Side-chain replacements in a minibinder against the toxin RelE

The target is RelE, an addiction module toxin from the Bacteroidota/Chlorobiota group. Its binding site spans a helical surface, neighboring strands and a loop near the C-terminus.

Target sequence: MDRKAIVITRSEDGKRCIAVDQSNYEVILAFLGADKRHKSKFRDIANVILNGLRNTELYDKEEPDAKSKGVRAMKFFKGQENARIYCREVTREDKTFVIIASELLESKKTQKINQKILNIIHRVASYDYKEIIDPS

Starting binder, 86 residues: NKELKNMSYKERIDVLKELLKDSGLTKDQIKELLDLLKKNKESKEKGGKKYPKKADFYAAKAIKIIFFKAKDGSIAKLLKVKKYIV

Co-folded model of the target and the binder:
């Protein structure tokens, strides 16, 4: 399923960037900028992603089955609403590595993956981000 | 109660300007945002492959201003603001 993404921020060297799904950008950006708590958590997650760090408490693989291949998740507020943004990763022809925030789950009250959550992950796995808009 | 569709373009811009006053954006950022939204609308109206891509670029740039410069709690409202112009 062909999708577009919009780059919102880049690493200092420009080699890594975070983009947001164009169809879902209003919901996702409203969540990320809802208040200081959300902005601060996104800053921490973005630091991990843009510097190529490993921190599975903040950003990790989310592949519960074979149809979920390539899906990762930004993890917000563990022990509280446990929100997730499911993501895809794309390397562009110019070698820029793009992490795309694709779909928001505002609350995950259980650790079990129910059918609703699985449907979201499968949709994200099916997304093909052939167009990435970078307003620099 | 869907009043937005019944508003003229000028009326929509006036509402947009009022929302932007409470946004935490500076006067220069408000001017830049309004200009980008106008360019977005104009690009869509001209048609063709080149102009739709410019519309996406203008929208994306406006979104970045809103997300990074607006005060907390204003962002959701401001992201919907593009519909007042389009």
């Amino acid at each position: 399923m062909d999708r577009k993404a919009i780059v919102i921020t880049r690493s200092e060297d420009g080699k890594r960037c975070i983009a947001v799904d164009q169809s879902n950008y209003e919901v996702i950006l409203a969540f990320l900028g809802a208040d200081k708590r959300h902005k601060s958590k996104f800053r921490d997650i973005a630091n991990v992603i843009l510097n190529g760090l490993r921190n599975t408490e903040l950003y990790d693989k989310e592949e519960p089955d074979a149809k979920s291949k390539g899906v990762r998740a930004m993890k917000f507020f563990k022990g509280q609403e446990n929100a997730r943004i499911y993501c895809r990763e794309v390397t562009r022809e110019d070698k820029t590595f793009v992490i795309i925030a694709s779909e928001l789950l505002e609350s995950k009250k259980t650790q079990k993956i129910n059918q609703k959550i699985l449907n979201i992950i499968h949709r994200v796995a099916s997304y093909d981000y052939k167009e990435i808009i970078d307003p620099s | 109660n869907k009043e937005l569709k019944n508003m003229s373009y000028k009326e929509r811009i006036d509402v947009l300007k009022e929302l932007l006053k409470d946004s935490g954006l500076t006067k220069d950022q408000i001017k830049e945002l309004l200009d980008l939204l106008k360019k977005n609308k104009e690009s869509k109206e001209k048609g063709g492959k080149k102009y739709p891509k410019k519309a996406d670029f203008y929208a994306a740039k406006a979104i970045k201003i809103i997300f990074f410069k607006a005060k907390d709690g204003s962002i959701a409202k401001l992201l919907k603001v593009k519909k007042y112009i389009v």

The site offers nonpolar side chains, including Ile6, Ile8, Leu29, Leu32, Phe42 and Pro135, alongside charged ones such as Lys4, Glu26, Asp35 and Lys39. The binder meets it with its third and fourth helices. Every replacement is in the binder, and each variant is built from, and compared with, the best design so far. All structures and effects on binding are computed predictions, not measurements.

1. Problem: Asp72Lys reverses a charge in the fourth helix. How does it compare with the starting design? Solution: It is strongly favored by the calculation and is carried forward. Asp72 touches target Asp35, hydrogen bonds to the backbone of Lys36 and forms a salt bridge with Lys39. The lysine simply rests against Asp35 and Lys36. Elsewhere, binder Lys83 replaces Leu79 in contact with target Glu26, and backbone hydrogen bonds from binder Ala70 and Gly73 disappear. With polar bonds lost, the contacts do not readily explain the gain.

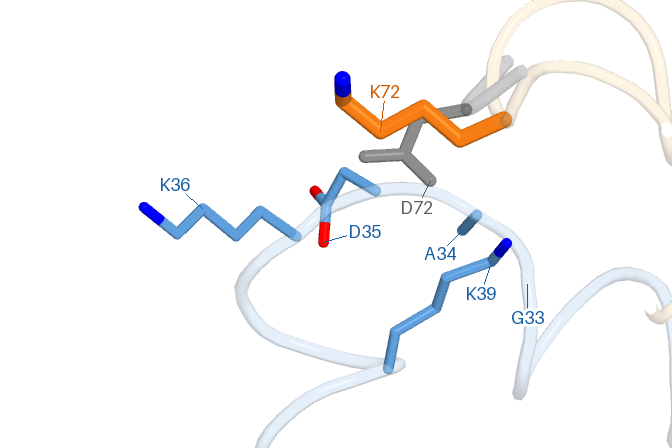
Asp72Lys near target Asp35, Lys36 and Lys39, with the old side chain gray, the new one orange and target residues blue. Here and below, any dashes link polar atoms that lie close in one sampled model; some don't hold up in repeat predictions, and the text doesn't count them.

2. Problem: What happens when Lys64Leu puts a nonpolar side chain in place of a charged one in the third helix? Solution: The calculation strongly disfavors it, so Lys64 stays. The lysine lies against target Ile8 and Pro135, whereas the variant cannot be placed reliably on the target. Leucine is chemically suited to such nonpolar neighbors, so the old contacts do not account for this result.

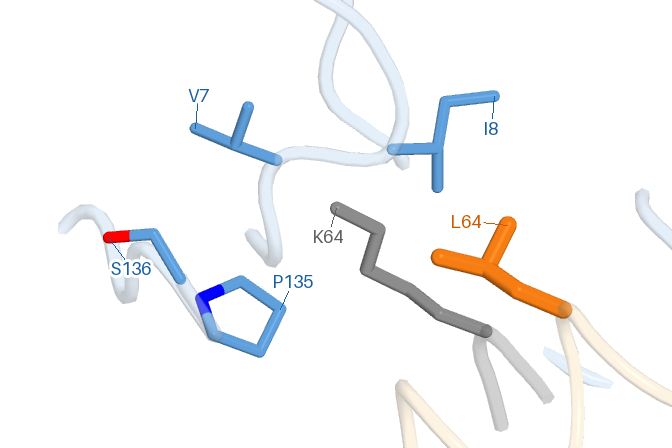
Lys64Leu beside target Val7, Ile8, Pro135 and Ser136.

3. Problem: How does Pro52Glu, in the third helix, fare? Solution: It is computed to be favorable and is kept. Neither the proline nor the glutamate touches the target consistently here, but the backbone of binder Phe67 gains a hydrogen bond to target Lys39. The benefit may be indirect, since glutamate frees the backbone from proline's ring and could let the helix settle differently.

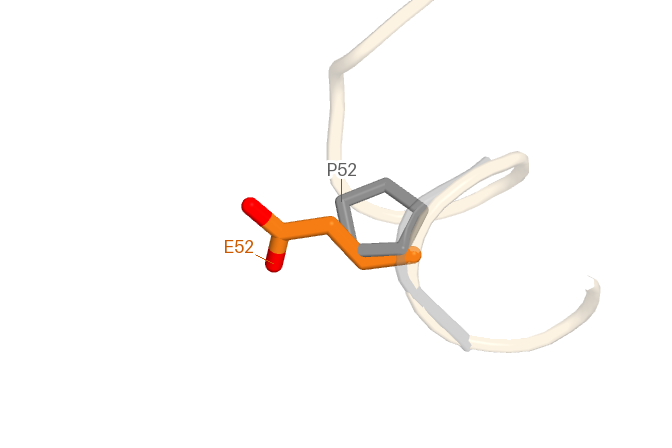
Pro52Glu, with no target residue near enough to be drawn.

4. Problem: Phe67Asn+Lys80Arg alters the third and fourth helices together. What is the outcome? Solution: The pair is computed to be highly unfavorable and is dropped. Phe67 sits among target Leu29, Leu32 and Phe42, and Lys80 touches target Glu26; the variant has no dependable bound arrangement. A small polar amide probably covers that hydrophobic patch poorly, although this variant does not separate the two replacements.

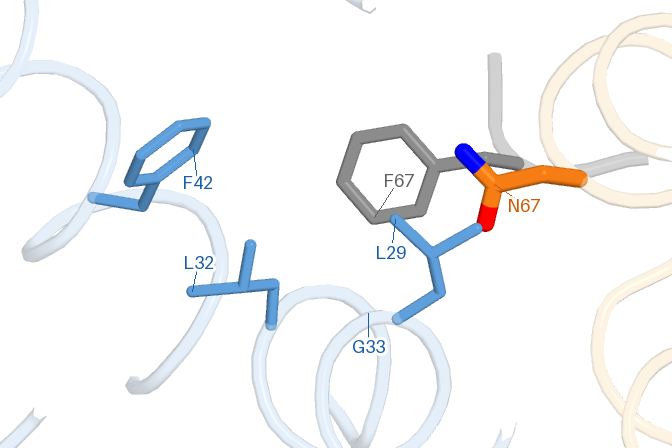
Phe67Asn with target Leu29, Leu32, Gly33 and Phe42.

5. Problem: Ala60Tyr puts an aromatic ring on the third helix. How does the calculation respond? Solution: It strongly disfavors the replacement, and Ala60 remains. The alanine's methyl group fits against target Ile6 and Pro135. With tyrosine the binder's placement becomes uncertain, which suggests too little room for a ring.

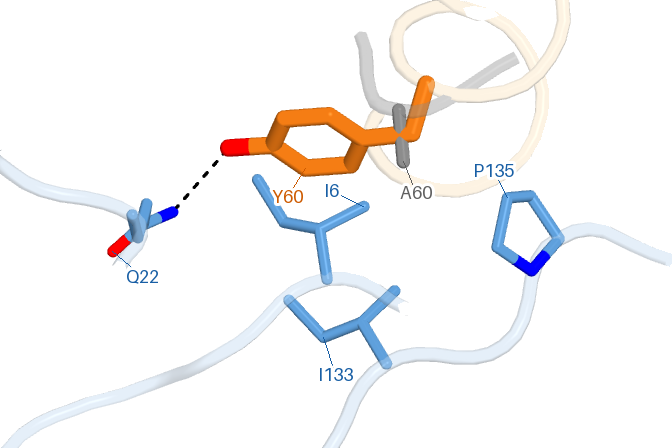
Ala60Tyr among target Ile6, Gln22, Ile133 and Pro135.

6. Problem: Lys64Leu is made again, now in the design carrying Glu52. What results? Solution: The calculation finds little difference, and Lys64 is retained. Leucine touches target Ile8 and Pro135, as lysine does. Binder Lys82 gains contact with target Tyr25, while binder Phe67 loses its links to target Lys39 and Phe42, and binder Lys80 leaves target Glu26. The contrast with variant 2 may reflect the changed background or variability in the prediction.

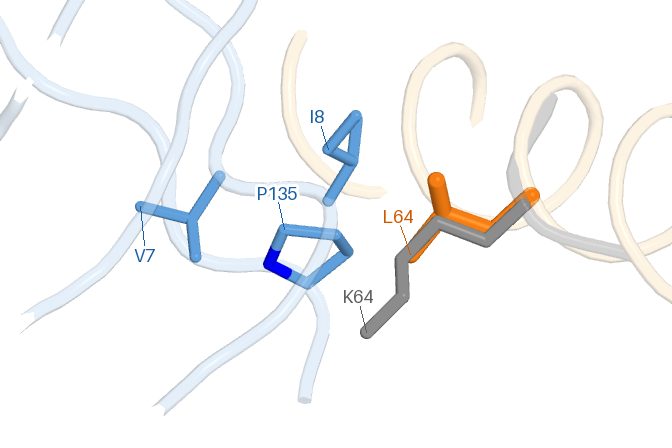
Lys64Leu next to target Val7, Ile8 and Pro135.

7. Problem: What does Ala60Thr, which adds a methyl and a hydroxyl group in the third helix, do? Solution: It is heavily disfavored by the calculation and is set aside. Where alanine nestles against target Ile6 and Pro135, threonine yields no trustworthy complex. Taken with the tyrosine result, this suggests a space too tight even for a small branched side chain. Threonine also suits helices less well than alanine.

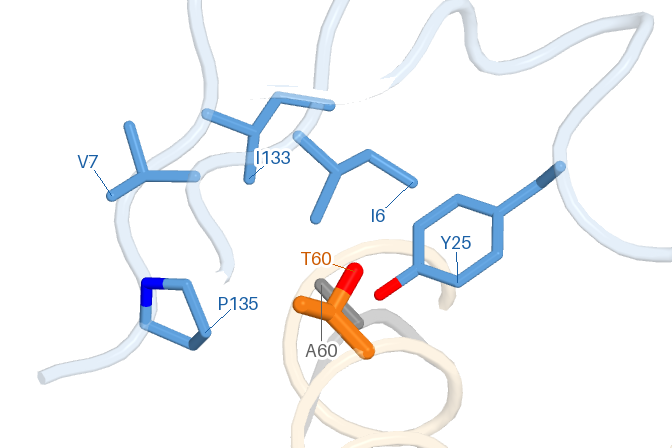
Ala60Thr with target Ile6, Val7, Tyr25, Ile133 and Pro135.

8. Problem: Leu4Glu+Lys64Glu adds acidic residues to an N-terminal loop and the third helix. How does it compare? Solution: This variant is computed to be very unfavorable and is not kept. Position 4 has no lasting target contact before or after. Glu64 trades the lysine's contacts with target Ile8 and Pro135 for a salt bridge to target Arg10, and binder Lys61 gains a hydrogen bond to the Pro135 backbone. Lost nonpolar contact may outweigh these bonds, or Leu4Glu may disturb the binder itself.

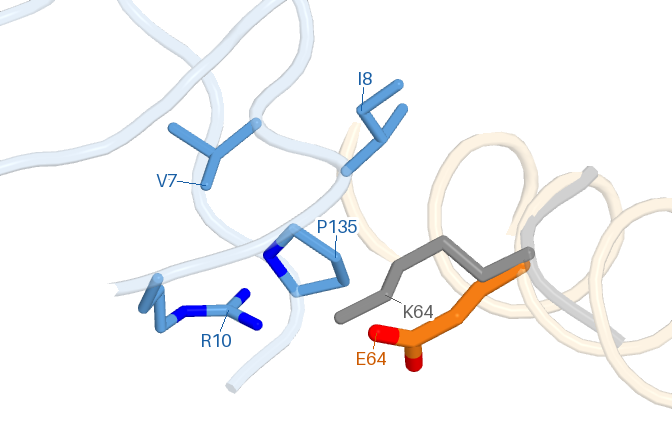
Lys64Glu near target Val7, Ile8, Arg10 and Pro135.

9. Problem: Lys64Arg exchanges one basic side chain for another. What follows? Solution: The replacement is computed to be roughly neutral, leaving the best design so far unchanged. Arginine preserves the contacts with target Ile8 and Pro135, though the backbone hydrogen bond from binder Phe67 to target Lys39 is lost. The hydrocarbon stretch of either side chain can plausibly cover this surface.

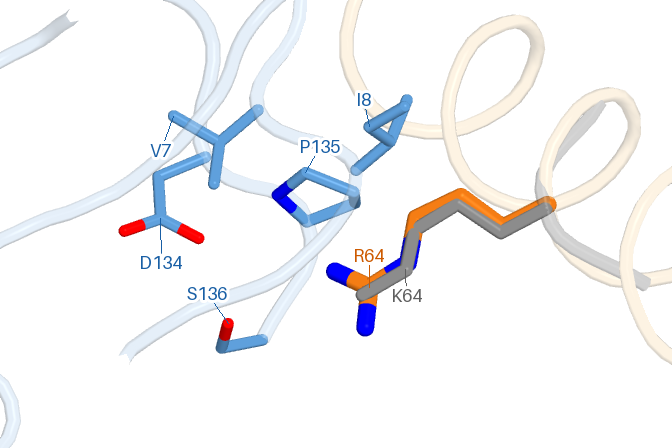
Lys64Arg alongside target Ile8, Asp134 and Pro135.

10. Problem: How does Ala60Phe+Lys72Tyr, with a new aromatic ring on each contacting helix, perform? Solution: The calculation disfavors it by a wide margin, and both replacements are discarded. Beforehand, Ala60 meets target Ile6 and Pro135, and Lys72 meets target Asp35, Lys36 and Lys39. Afterward, no reliable binding geometry emerges. Crowding at position 60 would agree with variants 5 and 7, but Tyr72 may also contribute.

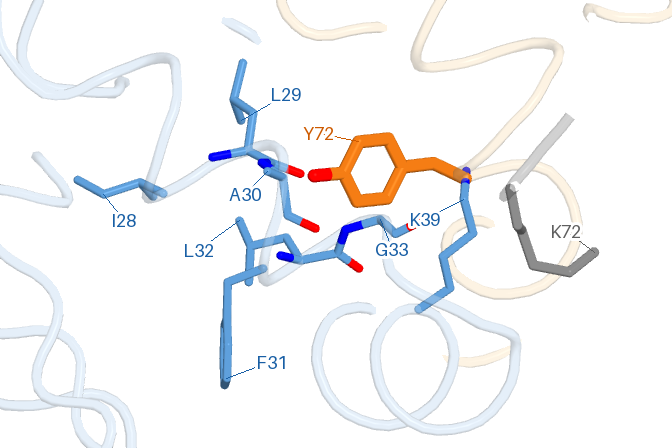
Lys72Tyr, with the variant laid onto the earlier design's pose, near target Leu29, Leu32, Gly33 and Lys39.

11. Problem: What is the effect of Asp56His in the third helix? Solution: It is computed to be strongly unfavorable, so Asp56 stays. The aspartate forms a salt bridge with target Lys4, hydrogen bonds to Gln22 and touches Ile133, although it lies near the like-charged Glu131. Histidine still touches Ile133 and hydrogen bonds to Lys4, but lacks the salt bridge and the Gln22 bond. Those interactions appear to matter more than relief from repulsion.

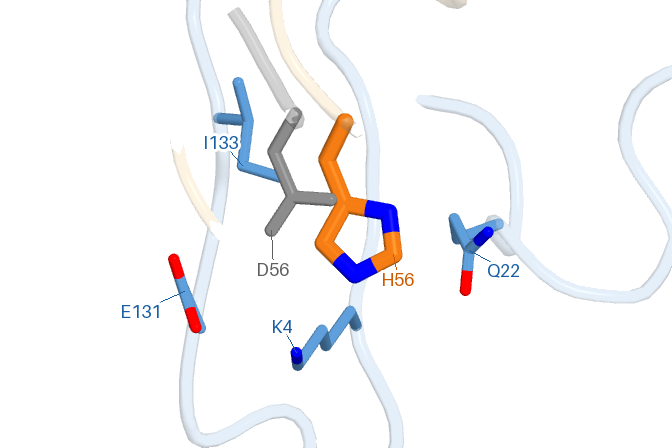
Asp56His amid target Lys4, Gln22, Glu131 and Ile133.

12. Problem: Lys72Gln+Lys80Arg replaces two lysines of the fourth helix. Where does it stand? Solution: The calculation has no clear preference, and neither replacement is adopted. Gln72 stays against target Asp35 and Lys39 and hydrogen bonds to the Lys36 backbone, while Arg80 only grazes target Glu26. Binder Lys83 loses a salt bridge to Glu26, and binder Phe67 loses its backbone bond to Lys39. Gains and losses may offset each other, or these contacts may count for little.

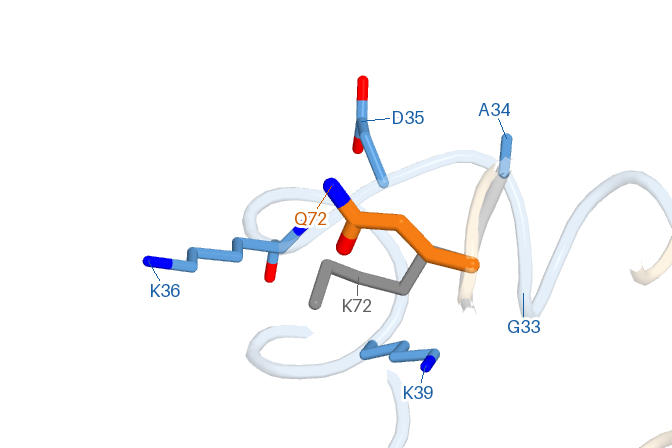
Lys72Gln beside target Asp35, Lys36 and Lys39.

13. Problem: Phe67Leu swaps an aromatic side chain for an aliphatic one in the third helix. How is it judged? Solution: Leucine is sharply disfavored by the calculation, and Phe67 is retained. The ring lies against target Leu29, Leu32 and Phe42, and without it the binder finds no well-defined position. Hydrophobicity alone seems insufficient, so the ring's size and flat shape probably matter.

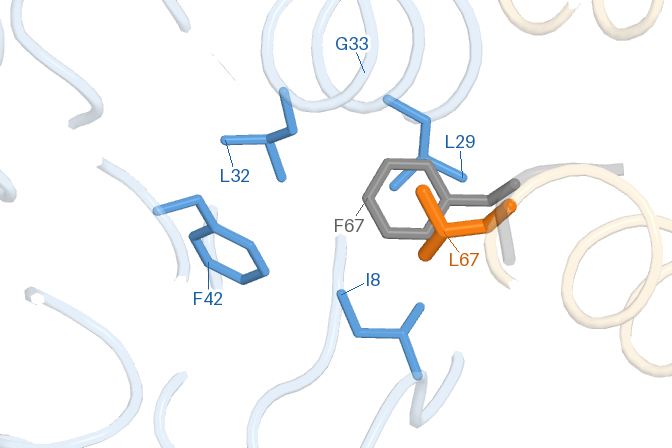
Phe67Leu with target Ile8, Leu29, Leu32 and Phe42.

14. Problem: What does Phe67Ala, which leaves a methyl group at the same position, give? Solution: It is computed to be highly unfavorable and is rejected. Again the complex is too uncertain for new contacts to be read. A methyl group presumably cannot span target Leu29, Leu32 and Phe42 as the ring does.

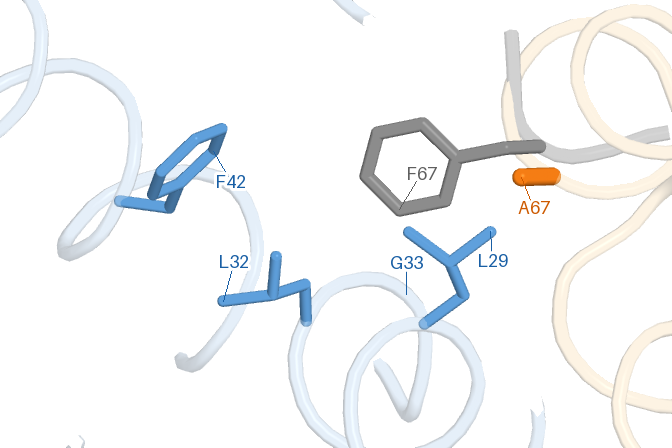
Phe67Ala facing target Leu29, Leu32, Gly33 and Phe42.

15. Problem: Ile63Val+Ala76Met shortens a side chain in the third helix and lengthens one in the fourth. What is the net effect? Solution: The pair is disfavored by the calculation and is left behind. Val63 keeps the isoleucine's contact with target Tyr25, and Met76 presses on target Ala30, which alanine only brushes. Binder Lys82 gains a hydrogen bond to Tyr25, but binder Lys72 parts from target Lys36 and Lys39, and binder Phe67 loses its bond to Lys39. A small shift of the binder, from either replacement, could be responsible.

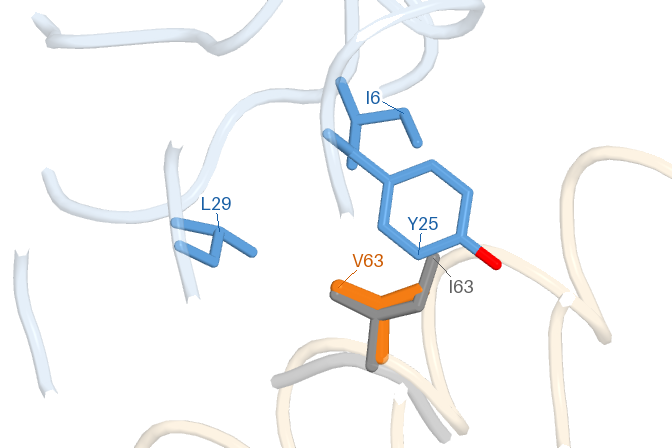
Ile63Val near target Ile6, Tyr25 and Leu29.

16. Problem: How does Lys72Asp+Lys82Leu, which restores the original aspartate and adds a leucine in the fourth helix, compare? Solution: It is computed to be favorable and becomes the best design so far. Asp72 gives up the lysine's contact with target Lys36, keeps Asp35 and Lys39, and forms a salt bridge with Lys39. Position 82 only skims target Tyr25, before and after. Binder Leu79 moves from Tyr25 to target Glu26, which binder Lys80 leaves, and binder Phe67 loses its backbone bond to Lys39. The salt bridge may help, but variant 1 favors the opposite change at position 72, so neither replacement can be credited alone.

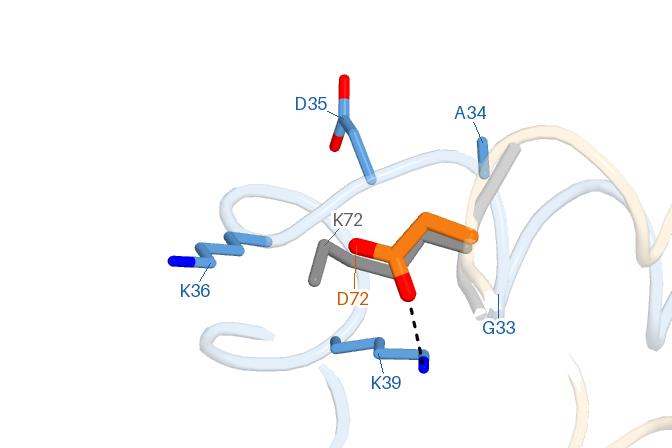
Lys72Asp next to target Asp35, Lys36 and Lys39.

17. Problem: What comes of Lys61Arg in the third helix? Solution: The computed result is essentially unchanged, and Lys61 stays. Both side chains lean on target Pro135, so arginine's broader charged group seems to add little.

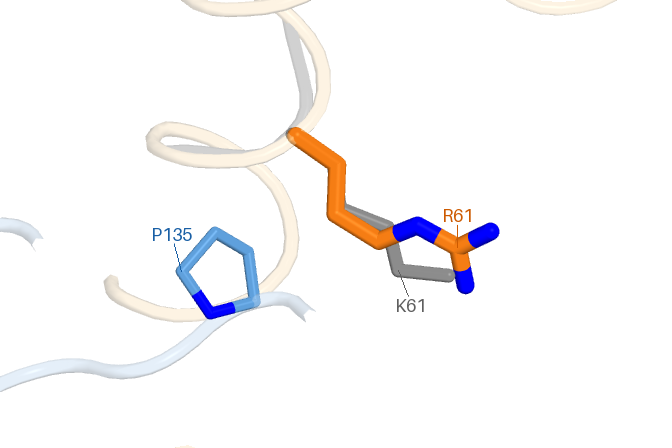
Lys61Arg beside target Pro135.

18. Problem: Ile63Phe+Ile75Trp turns an isoleucine in each contacting helix into an aromatic residue. How does it fare? Solution: The calculation strongly disfavors the pair, and both isoleucines remain. Ile63 touches target Tyr25, and Ile75 lies over target Gly33; the variant cannot be positioned with any certainty. Glycine lets a partner approach the backbone closely, so a clash from added bulk is plausible, though either replacement could be the cause.

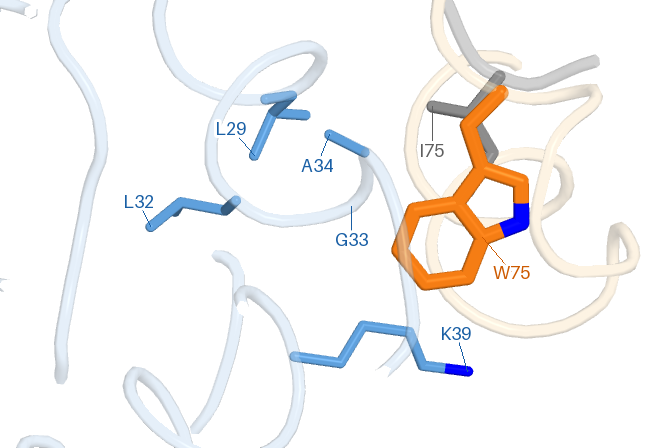
Ile75Trp with target Leu29, Leu32, Gly33, Ala34 and Lys39.

The best design overall is variant 16, which the calculation strongly favors over the start and models with a confident interface. Because position 72 returns to aspartate, it differs from the start only by Pro52Glu+Lys82Leu.

Final binder sequence: NKELKNMSYKERIDVLKELLKDSGLTKDQIKELLDLLKKNKESKEKGGKKYEKKADFYAAKAIKIIFFKAKDGSIAKLLKVLKYIV

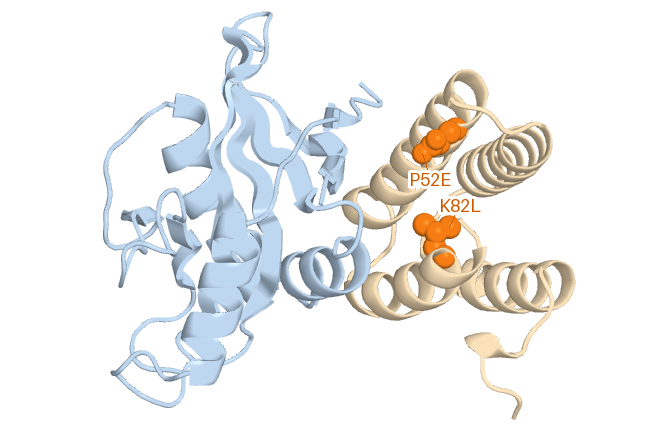
The final complex, with the target pale blue, the binder pale orange and the side chains from Pro52Glu+Lys82Leu as orange spheres.

The predictions favor a binder anchored by its third helix. They call for phenylalanine at position 67 against target Leu29, Leu32 and Phe42, a small alanine at 60 against target Ile6 and Pro135, and aspartate at 56 to engage target Lys4 and Gln22. Glutamate is preferred to proline at 52, and in the final model it too forms a salt bridge with Lys4. Position 64 suits lysine or arginine lying along target Ile8 and Pro135, while leucine gives mixed results.

On the fourth helix, the favored design sets Ile75 over target Gly33 and Leu79 against target Glu26 and Leu29. Position 72 accepts several polar side chains, with a preference that appears to depend on the rest of the sequence; aspartate together with Leu82 ranks highest.

The predictions argue against shrinking binder Phe67, enlarging Ala60 or exchanging Asp56 for histidine. Glutamate at 64 and resized side chains at 63, 75 and 76 also warrant caution, though that evidence comes only from paired replacements.